# Fitting a minibinder to a cupin barrel

A site that mixes hydrophobic side chains, charged groups and exposed backbone poses a chemical problem: a binder must cover the greasy surfaces without leaving buried polar groups unpaired. Here the target is a Cupin 2 conserved barrel domain protein from Actinomycetes, and the binder is an 81-residue minibinder with three helices. Every structure and binding verdict below is computed, not measured.

Target sequence: MIPAAARTDTRGNDVTEPHQGAGPVVIPAEQLRLPGGRTLRFEGKDHGSGVSFFLVISNPGEGPALHRHPYTETWSVLEGEATIRIGDEDVVAHAGDTTVVPPDTWHAFTNTGDGDLRMMCIHASPVMLQDDHPAP

Starting binder: SSRREQELIEGVEELLAIVEEYIEEGMYEELLKYLEELRDFVKRAIGPSSMPAEEREDQKIYLKIVEKLIEMVKELIKEQQ

Folding the sequences together gives this model.
């Protein structure tokens, strides 16, 4: 994770070296946030975790292109409404809902609400892998 | 401007402020390392992605800016030698 210009020290401050200390590690959200955007990205291999995730924050009408992974992806809607494509099925999910995408299954989603969609997208792998759909 | 455009602009402004700070402190090698790590972080995110397609395109623009800054800082380092 890339730190701001501040130096790494005890908690939440970064330099060129990873923080070393006793006790649990807290990774500030700002260190996971993609610059110039709102999405957070966490790849588990960088942090000793068995999972990876995106915390997506989307404007109305936005969403990823159709894609798939060789592992499951679990979606938890934290705010708003998403219309979800999993294989040939479309479903609508709202805040509090959870959806599971099986391995090797084409999927996408779109913010079909009128405000922010906030969704936790958990990849069941410490390494992120993806096939993009071969669109016409 | 749209919210997405505003987020990109703010991200670039934050980047340039950081770059200015390093330059004012004469920390050119540290700046280069910071920029290279930032480039790698953004580049990895542009690959496999659940982010909106529109944000993914903004990240590509951001990446180009970082890559240009890396080139410029490398030239500054050579001039200090």
């Amino acid at each position: 994770m890339i730190p701001a210009a501040a130096r790494t020290d005890t908690r939440g401050n970064d330099v060129t070296e990873p923080h070393q200390g006793a006790g649990p590690v807290v990774i500030p959200a700002e260190q996971l946030r993609l610059p110039g955007g709102r999405t957070l990205r966490f790849e588990g291999k960088d942090h000793g975790s068995g999972v990876s995730f995106f915390l997506v924050i989307s404007n109305p009408g936005e969403g990823p292109a159709l894609h798939r992974h060789p592992y499951t992806e679990t979606w938890s809607v934290l705010e708003g409404e998403a219309t979800i494509r999993i294989g040939d099925e479309d479903v609508v999910a709202h805040a509090g809902d959870t959806t599971v995408v099986p391995p090797d299954t084409w999927h996408a989603f779109t913010n079909t609400g009128d405000g922010d969609l906030r969704m936790m997208c958990i990849h069941a792998s410490p390494v992120m892998l993806q096939d993009d759909h071969p669109a016409p | 401007s749209s919210r997405r455009e505003q987020e990109l602009i703010e991200g670039v402004e934050e980047l340039l402020a950081i770059v200015e700070e390093y330059i004012e402190e004469g920390m050119y090698e540290e700046l280069l390392k910071y920029l290279e790590e930032l480039r790698d972080f953004v580049k990895r995110a542009i690959g496999p992605s659940s982010m909106p397609a529109e944000e993914r395109e903004d990240q590509k623009i951001y990446l180009k800016i970082v890559e240009k800054l890396i080139e410029m800082v490398k030239e500054l380092i050579k001039e200090q030698q």

Each variant applies one or more swaps to the baseline, meaning the best design so far. Swaps always refer to the binder.

## The binder's loop and its flanking helices

Does Y22F/S49G/S50G improve on the starting design?

Result: No, predicted binding is on a par, and the baseline stays. Binder G49 keeps a backbone hydrogen bond to target Q130, while position 50 loses its bond to target E73. Binder F22 settles against target A6, so gains and losses may cancel.

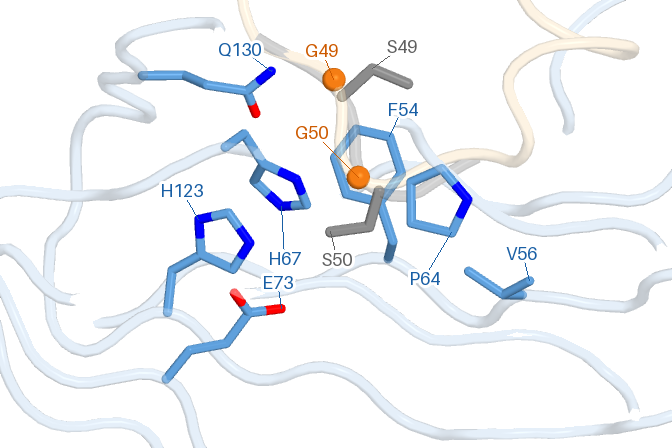
S49G and S50G, with old side chains gray and new ones orange, near target F54, E73 and Q130 in blue. Here and below, any dashes link polar atoms that lie close in one sampled model; only those that persist from model to model count as bonds in the text.

What is the net effect of E37N/S50G/M51F?

Result: A large predicted loss, with no reliable binding arrangement. In the baseline, binder S50 bonds to target E73 and binder M51 lies against target L34 and T39, but these contacts do not identify a culprit.

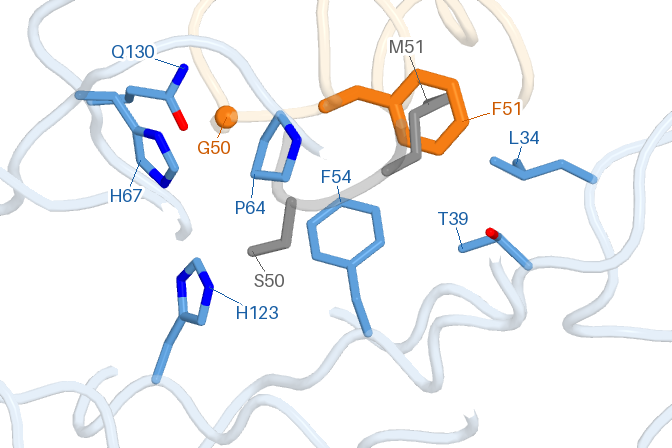
M51F and S50G overlaid on the baseline pose, near target L34, T39 and F54.

Is I18M/S49Y/Q59W likely to harm binding?

Result: Yes, the predicted harm is severe, leaving the binder's placement uncertain. Binder S49 and Q59 originally hydrogen-bond to target Q130 and the P35 backbone, respectively. Bulky rings may crowd these spots, though no swap is tested alone.

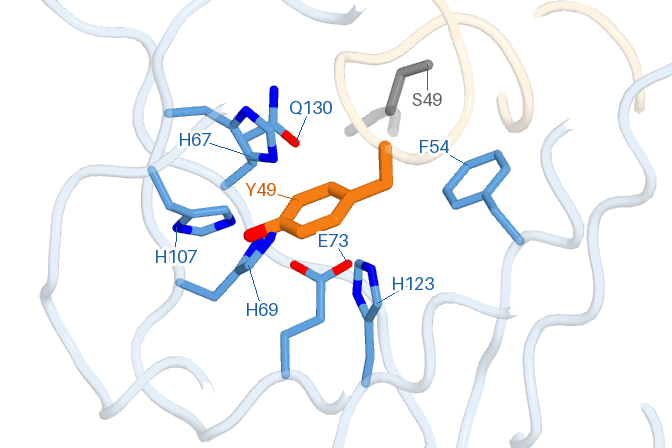
S49Y overlaid on the baseline pose, near target H67, H69 and Q130.

How does binding shift with E37N/P48T/M51F?

Result: It is predicted to strengthen, and this variant becomes the baseline. Binder N37 gains a hydrogen bond to the target G12 backbone. Binder T48 keeps contact with target M128 and adds a hydrogen bond to target R41, which proline's side chain cannot offer. Binder F51 retains target L34 and trades T39 for F54, a plausible aromatic partner.

E37N and M51F also appear in the poorly ranked variant with S50G, so their value seems to depend on the surrounding loop.

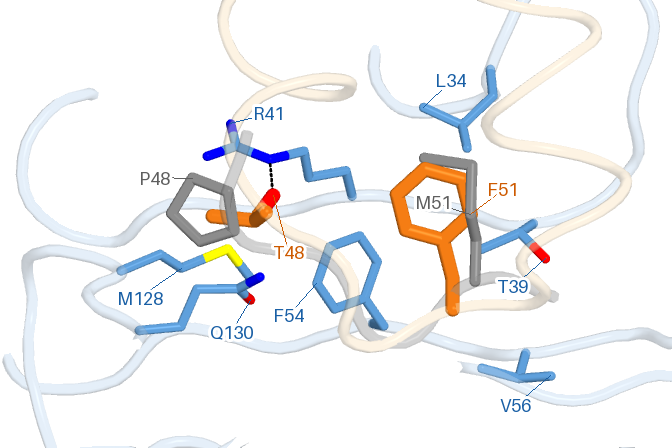
M51F and P48T beside target L34, R41, F54 and M128.

Is L38F/S50N/P52K an upgrade?

Result: No, it is a steep predicted downgrade. Binder N50 keeps serine's hydrogen bond to target H67 but loses those to H69 and Q130, and binder K52 gives up proline's contact with target V56. The binder shifts, breaking salt bridges from its first helix. Losing proline's rigidity may contribute.

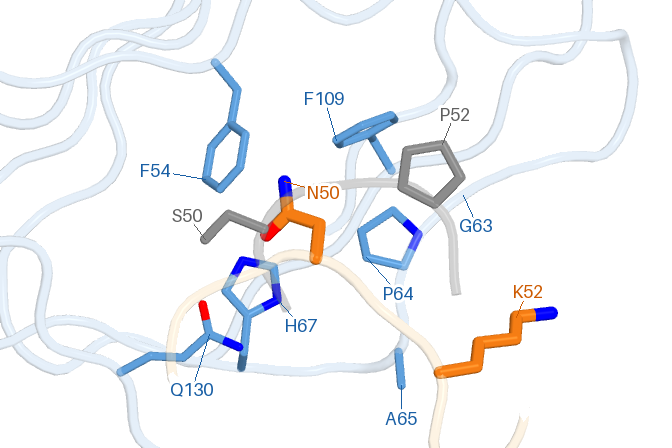
S50N and P52K near target F54, G63, P64 and H67.

With S50G alone, does the binder hold on any differently?

Result: Yes, it is predicted to hold on better, and the swap joins the baseline. Serine's hydrogen bonds to target H67, H69 and Q130 give way to glancing contacts, while binder F51 gains target T39.

Glycine may let the loop settle or avoid the cost of burying a hydroxyl. Earlier variants containing S50G show no gain, so the benefit appears to depend on context.

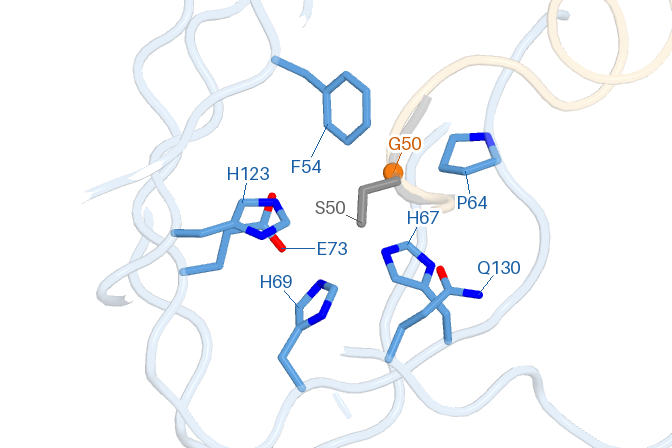
S50G amid target F54, H67, H69 and Q130.

Does R44E/A45E/F51W improve binding?

Result: No, predicted binding declines sharply, and no dependable complex emerges. Tryptophan may be too large for the space binder F51 fills among target L34, T39 and F54. The new glutamates could also be responsible, with A45E placing charge near hydrophobic target L34.

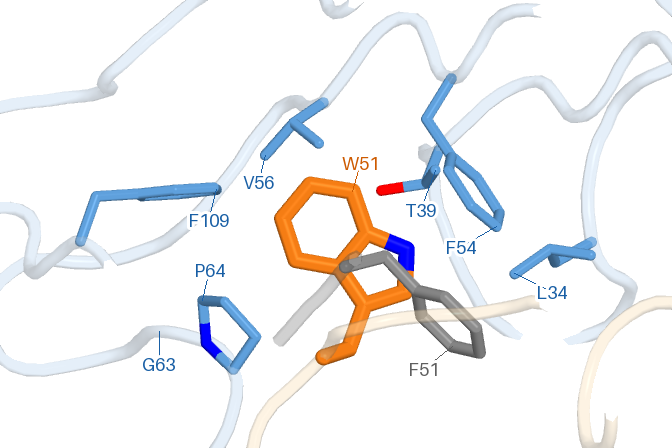
F51W overlaid on the baseline pose, near target L34, T39 and F54.

## Around the target's N-terminal stretch

What net effect does S2T/Y22F/R39E have?

Result: Essentially none is predicted, so the baseline stands. Binder F22 keeps tyrosine's contact with target I2 and adds A6, suggesting that the hydroxyl is dispensable. Binder positions 2 and 39 make no lasting target contact before or after.

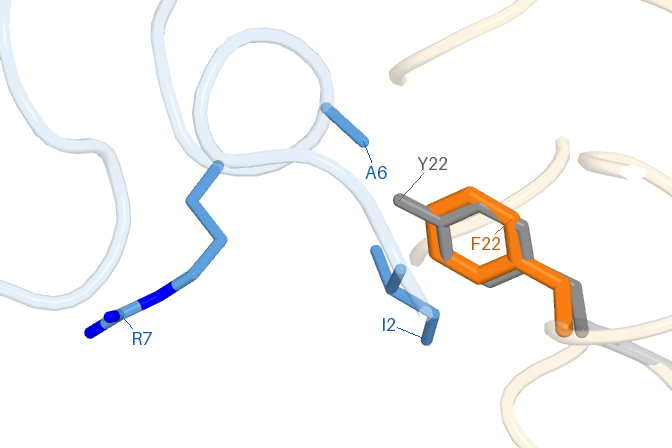
Y22F beside target I2, A6 and R7.

Is R3L/Y34W/G47Q likely to be harmful?

Result: No, it is predicted to be neutral and is not kept. Binder position 3 loses a salt bridge to target D116 and a hydrogen bond to N59, but also sheds possible repulsion from target R38. Binder Q47 adds a backbone hydrogen bond to target Q130, while binder W34 only grazes target G12. These changes may offset each other.

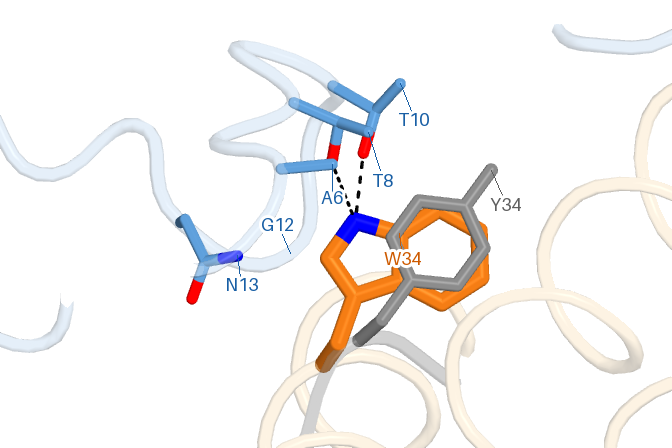
Y34W near target A6, G12 and N13.

## The hydrophobic patches and their polar borders

How does binding respond to R44Q/F51M/E54Q?

Result: It is predicted to weaken. The glutamines remove like-charge pairings with target R41 and E62, yet binder M51 loses phenylalanine's contact with target T39 while keeping L34 and F54. A flexible chain may fill this space less well than a ring, although the swaps cannot be separated.

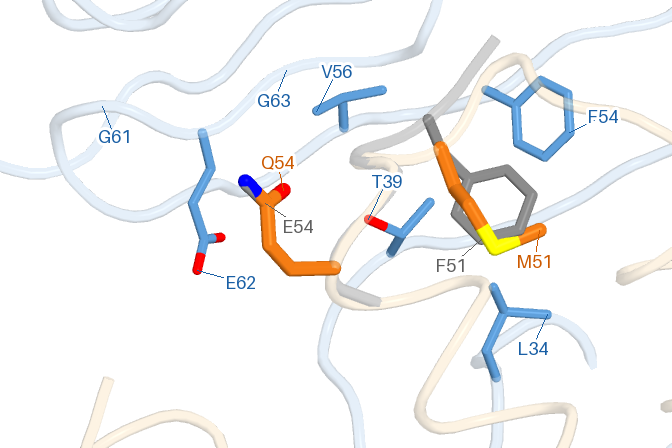
F51M and E54Q near target L34, T39, F54 and E62.

Is F41V/S49R/Y62F an upgrade over the baseline?

Result: No, it is a predicted downgrade. Binder F41 covers target L32 through P35, whereas the smaller valine merely brushes L34. Binder F62 retains target P35. The pose moves and binder R49 forms a salt bridge with target D131, but the new contacts apparently fail to repay the lost packing.

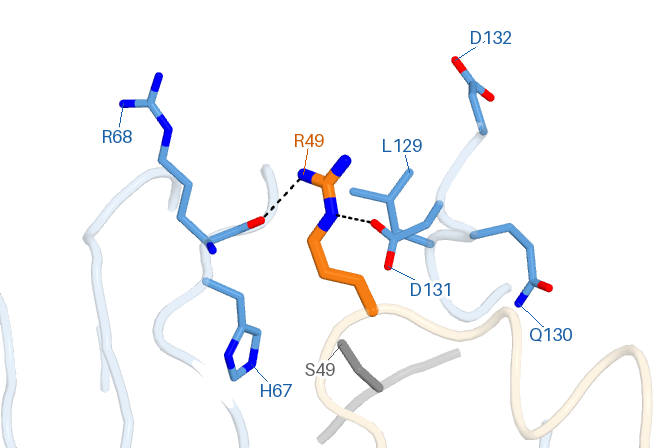
S49R beside target H67, L129 and D131.

Does E21L/K33N/V42Y change the binder's hold?

Result: Yes, its predicted hold is far weaker, with no trustworthy placement. Binder E21 and K33 only skim the target in the baseline, while binder V42 rests against target P35. Crowding by tyrosine there is a plausible but unproven cause.

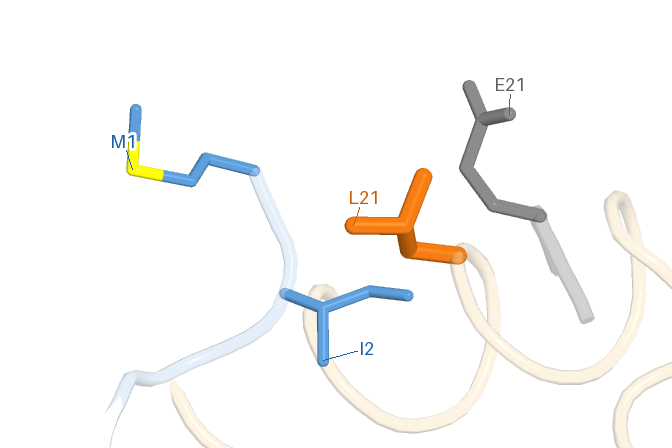
E21L near target M1 and I2.

Does I46V/S49G/D58N bind better than the baseline?

Result: Yes, predicted binding improves, and all three swaps carry forward. Binder G49 keeps the backbone hydrogen bond to target Q130 while giving up serine's side-chain bonds to Q130 and D132. Binder position 46 still lacks steady contact, and N58 lightly meets target G36.

Nearby, binder P52 gains contact with target S58, and binder E55 with target G37. This suggests a better-seated loop, though no single swap earns the credit.

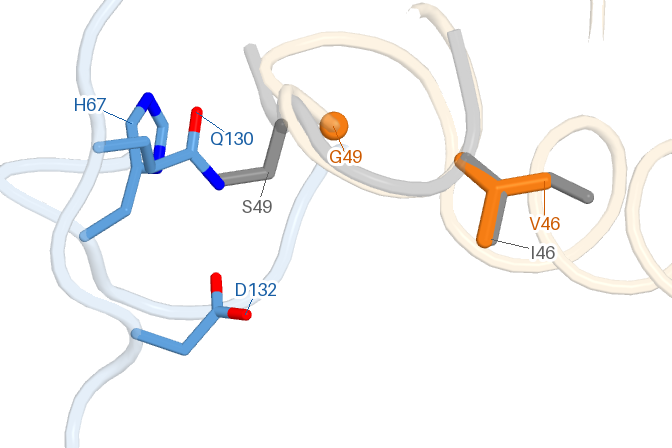
S49G and I46V, shown with target H67, Q130 and D132.

What is the net effect of G47E?

Result: No net change is predicted, and glycine stays. Either residue only grazes target Q130, so the added carboxylate probably finds little to attract or repel.

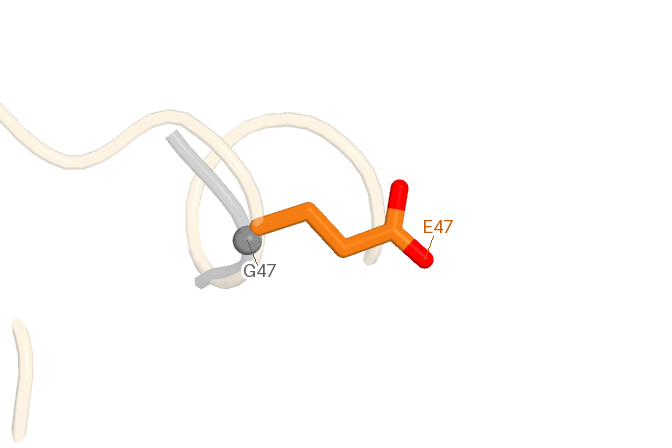
G47E, with no target residue close enough to draw.

Is F41N/E55G/Q59H likely to hurt binding?

Result: Yes, the predicted damage is large, and no convincing complex forms. All three original residues grip one target segment: binder F41 covers L32 through P35, binder E55 hydrogen-bonds to R38 and T39, and binder Q59 bonds to the P35 backbone. Disturbing hydrophobic cover and polar anchors together probably undoes that grip.

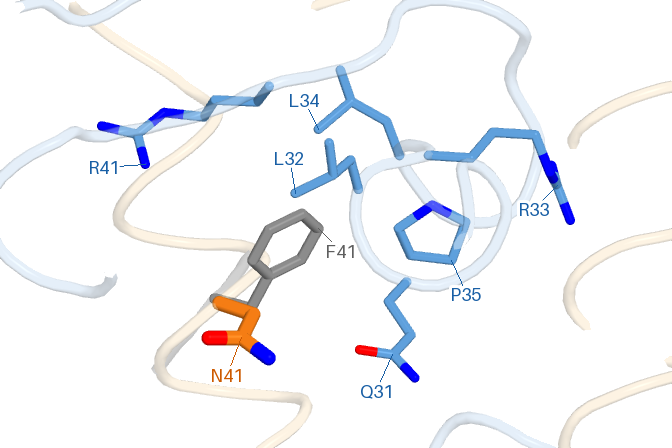
F41N overlaid on the baseline pose, near target L32, R33, L34 and P35.

## The binder's first helix

How does binding shift with A17S/Y22F/E25A?

Result: It is expected to stay about level, and the baseline is retained. Binder F22 meets target P3, A5 and A6, where tyrosine meets I2 and A6. Binder A25 also reaches target P3, while binder S17 has no steady contact. Extra packing at this terminus seems to count for little.

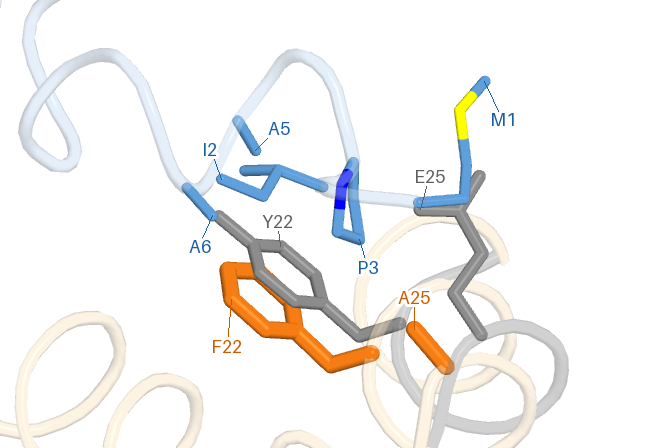
Y22F and E25A beside target I2, P3, A5 and A6.

Is I18F an upgrade?

Result: No, it is a predicted sideways move and is not adopted. Neither side chain touches the target consistently. The salt bridge from binder E14 to target R33 disappears without evident cost.

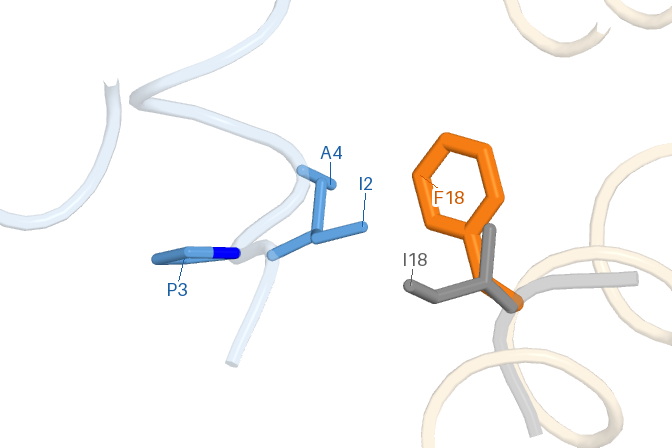
I18F, shown with target I2, P3 and A4.

## The whole interface

The best design carries E37N/I46V/P48T/S49G/S50G/M51F/D58N. Its interface is confidently modelled, and its predicted binding is far better than that of the start.

Final binder: SSRREQELIEGVEELLAIVEEYIEEGMYEELLKYLENLRDFVKRAVGTGGFPAEERENQKIYLKIVEKLIEMVKELIKEQQ

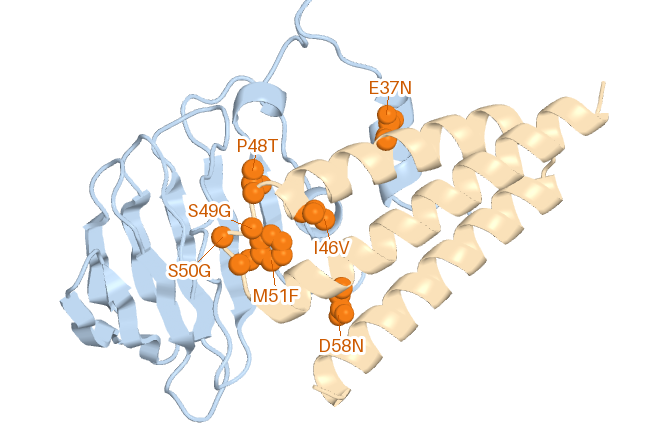
The final complex, with the target pale blue, the binder pale orange and side chains that differ from the start as orange spheres.

The predictions favor a binder loop that combines small residues with a well-fitted ring. Binder T48 offers a hydrogen bond to target R41, and glycines at 49 and 50 bond through their backbones to target Q130. Binder F51 sits among target L34, T39 and F54, with binder P52 against target V56 and S58.

They also favor preserving the grip on target L32 through T39. On the binder, this means aromatic F41, compact hydrophobic V42 and A45, and hydrogen-bonding E55 and Q59. Added packing at the target's N-terminus brings no clear predicted gain.

The choices to avoid, judged only from combined swaps, are bulky residues at binder 42 and 49, small or polar ones at 41, acids at 44 and 45, tryptophan at 51, and replacement of P52, E55 or Q59. Within the loop, the predictions appear to favor a good fit over extra side-chain hydrogen bonds.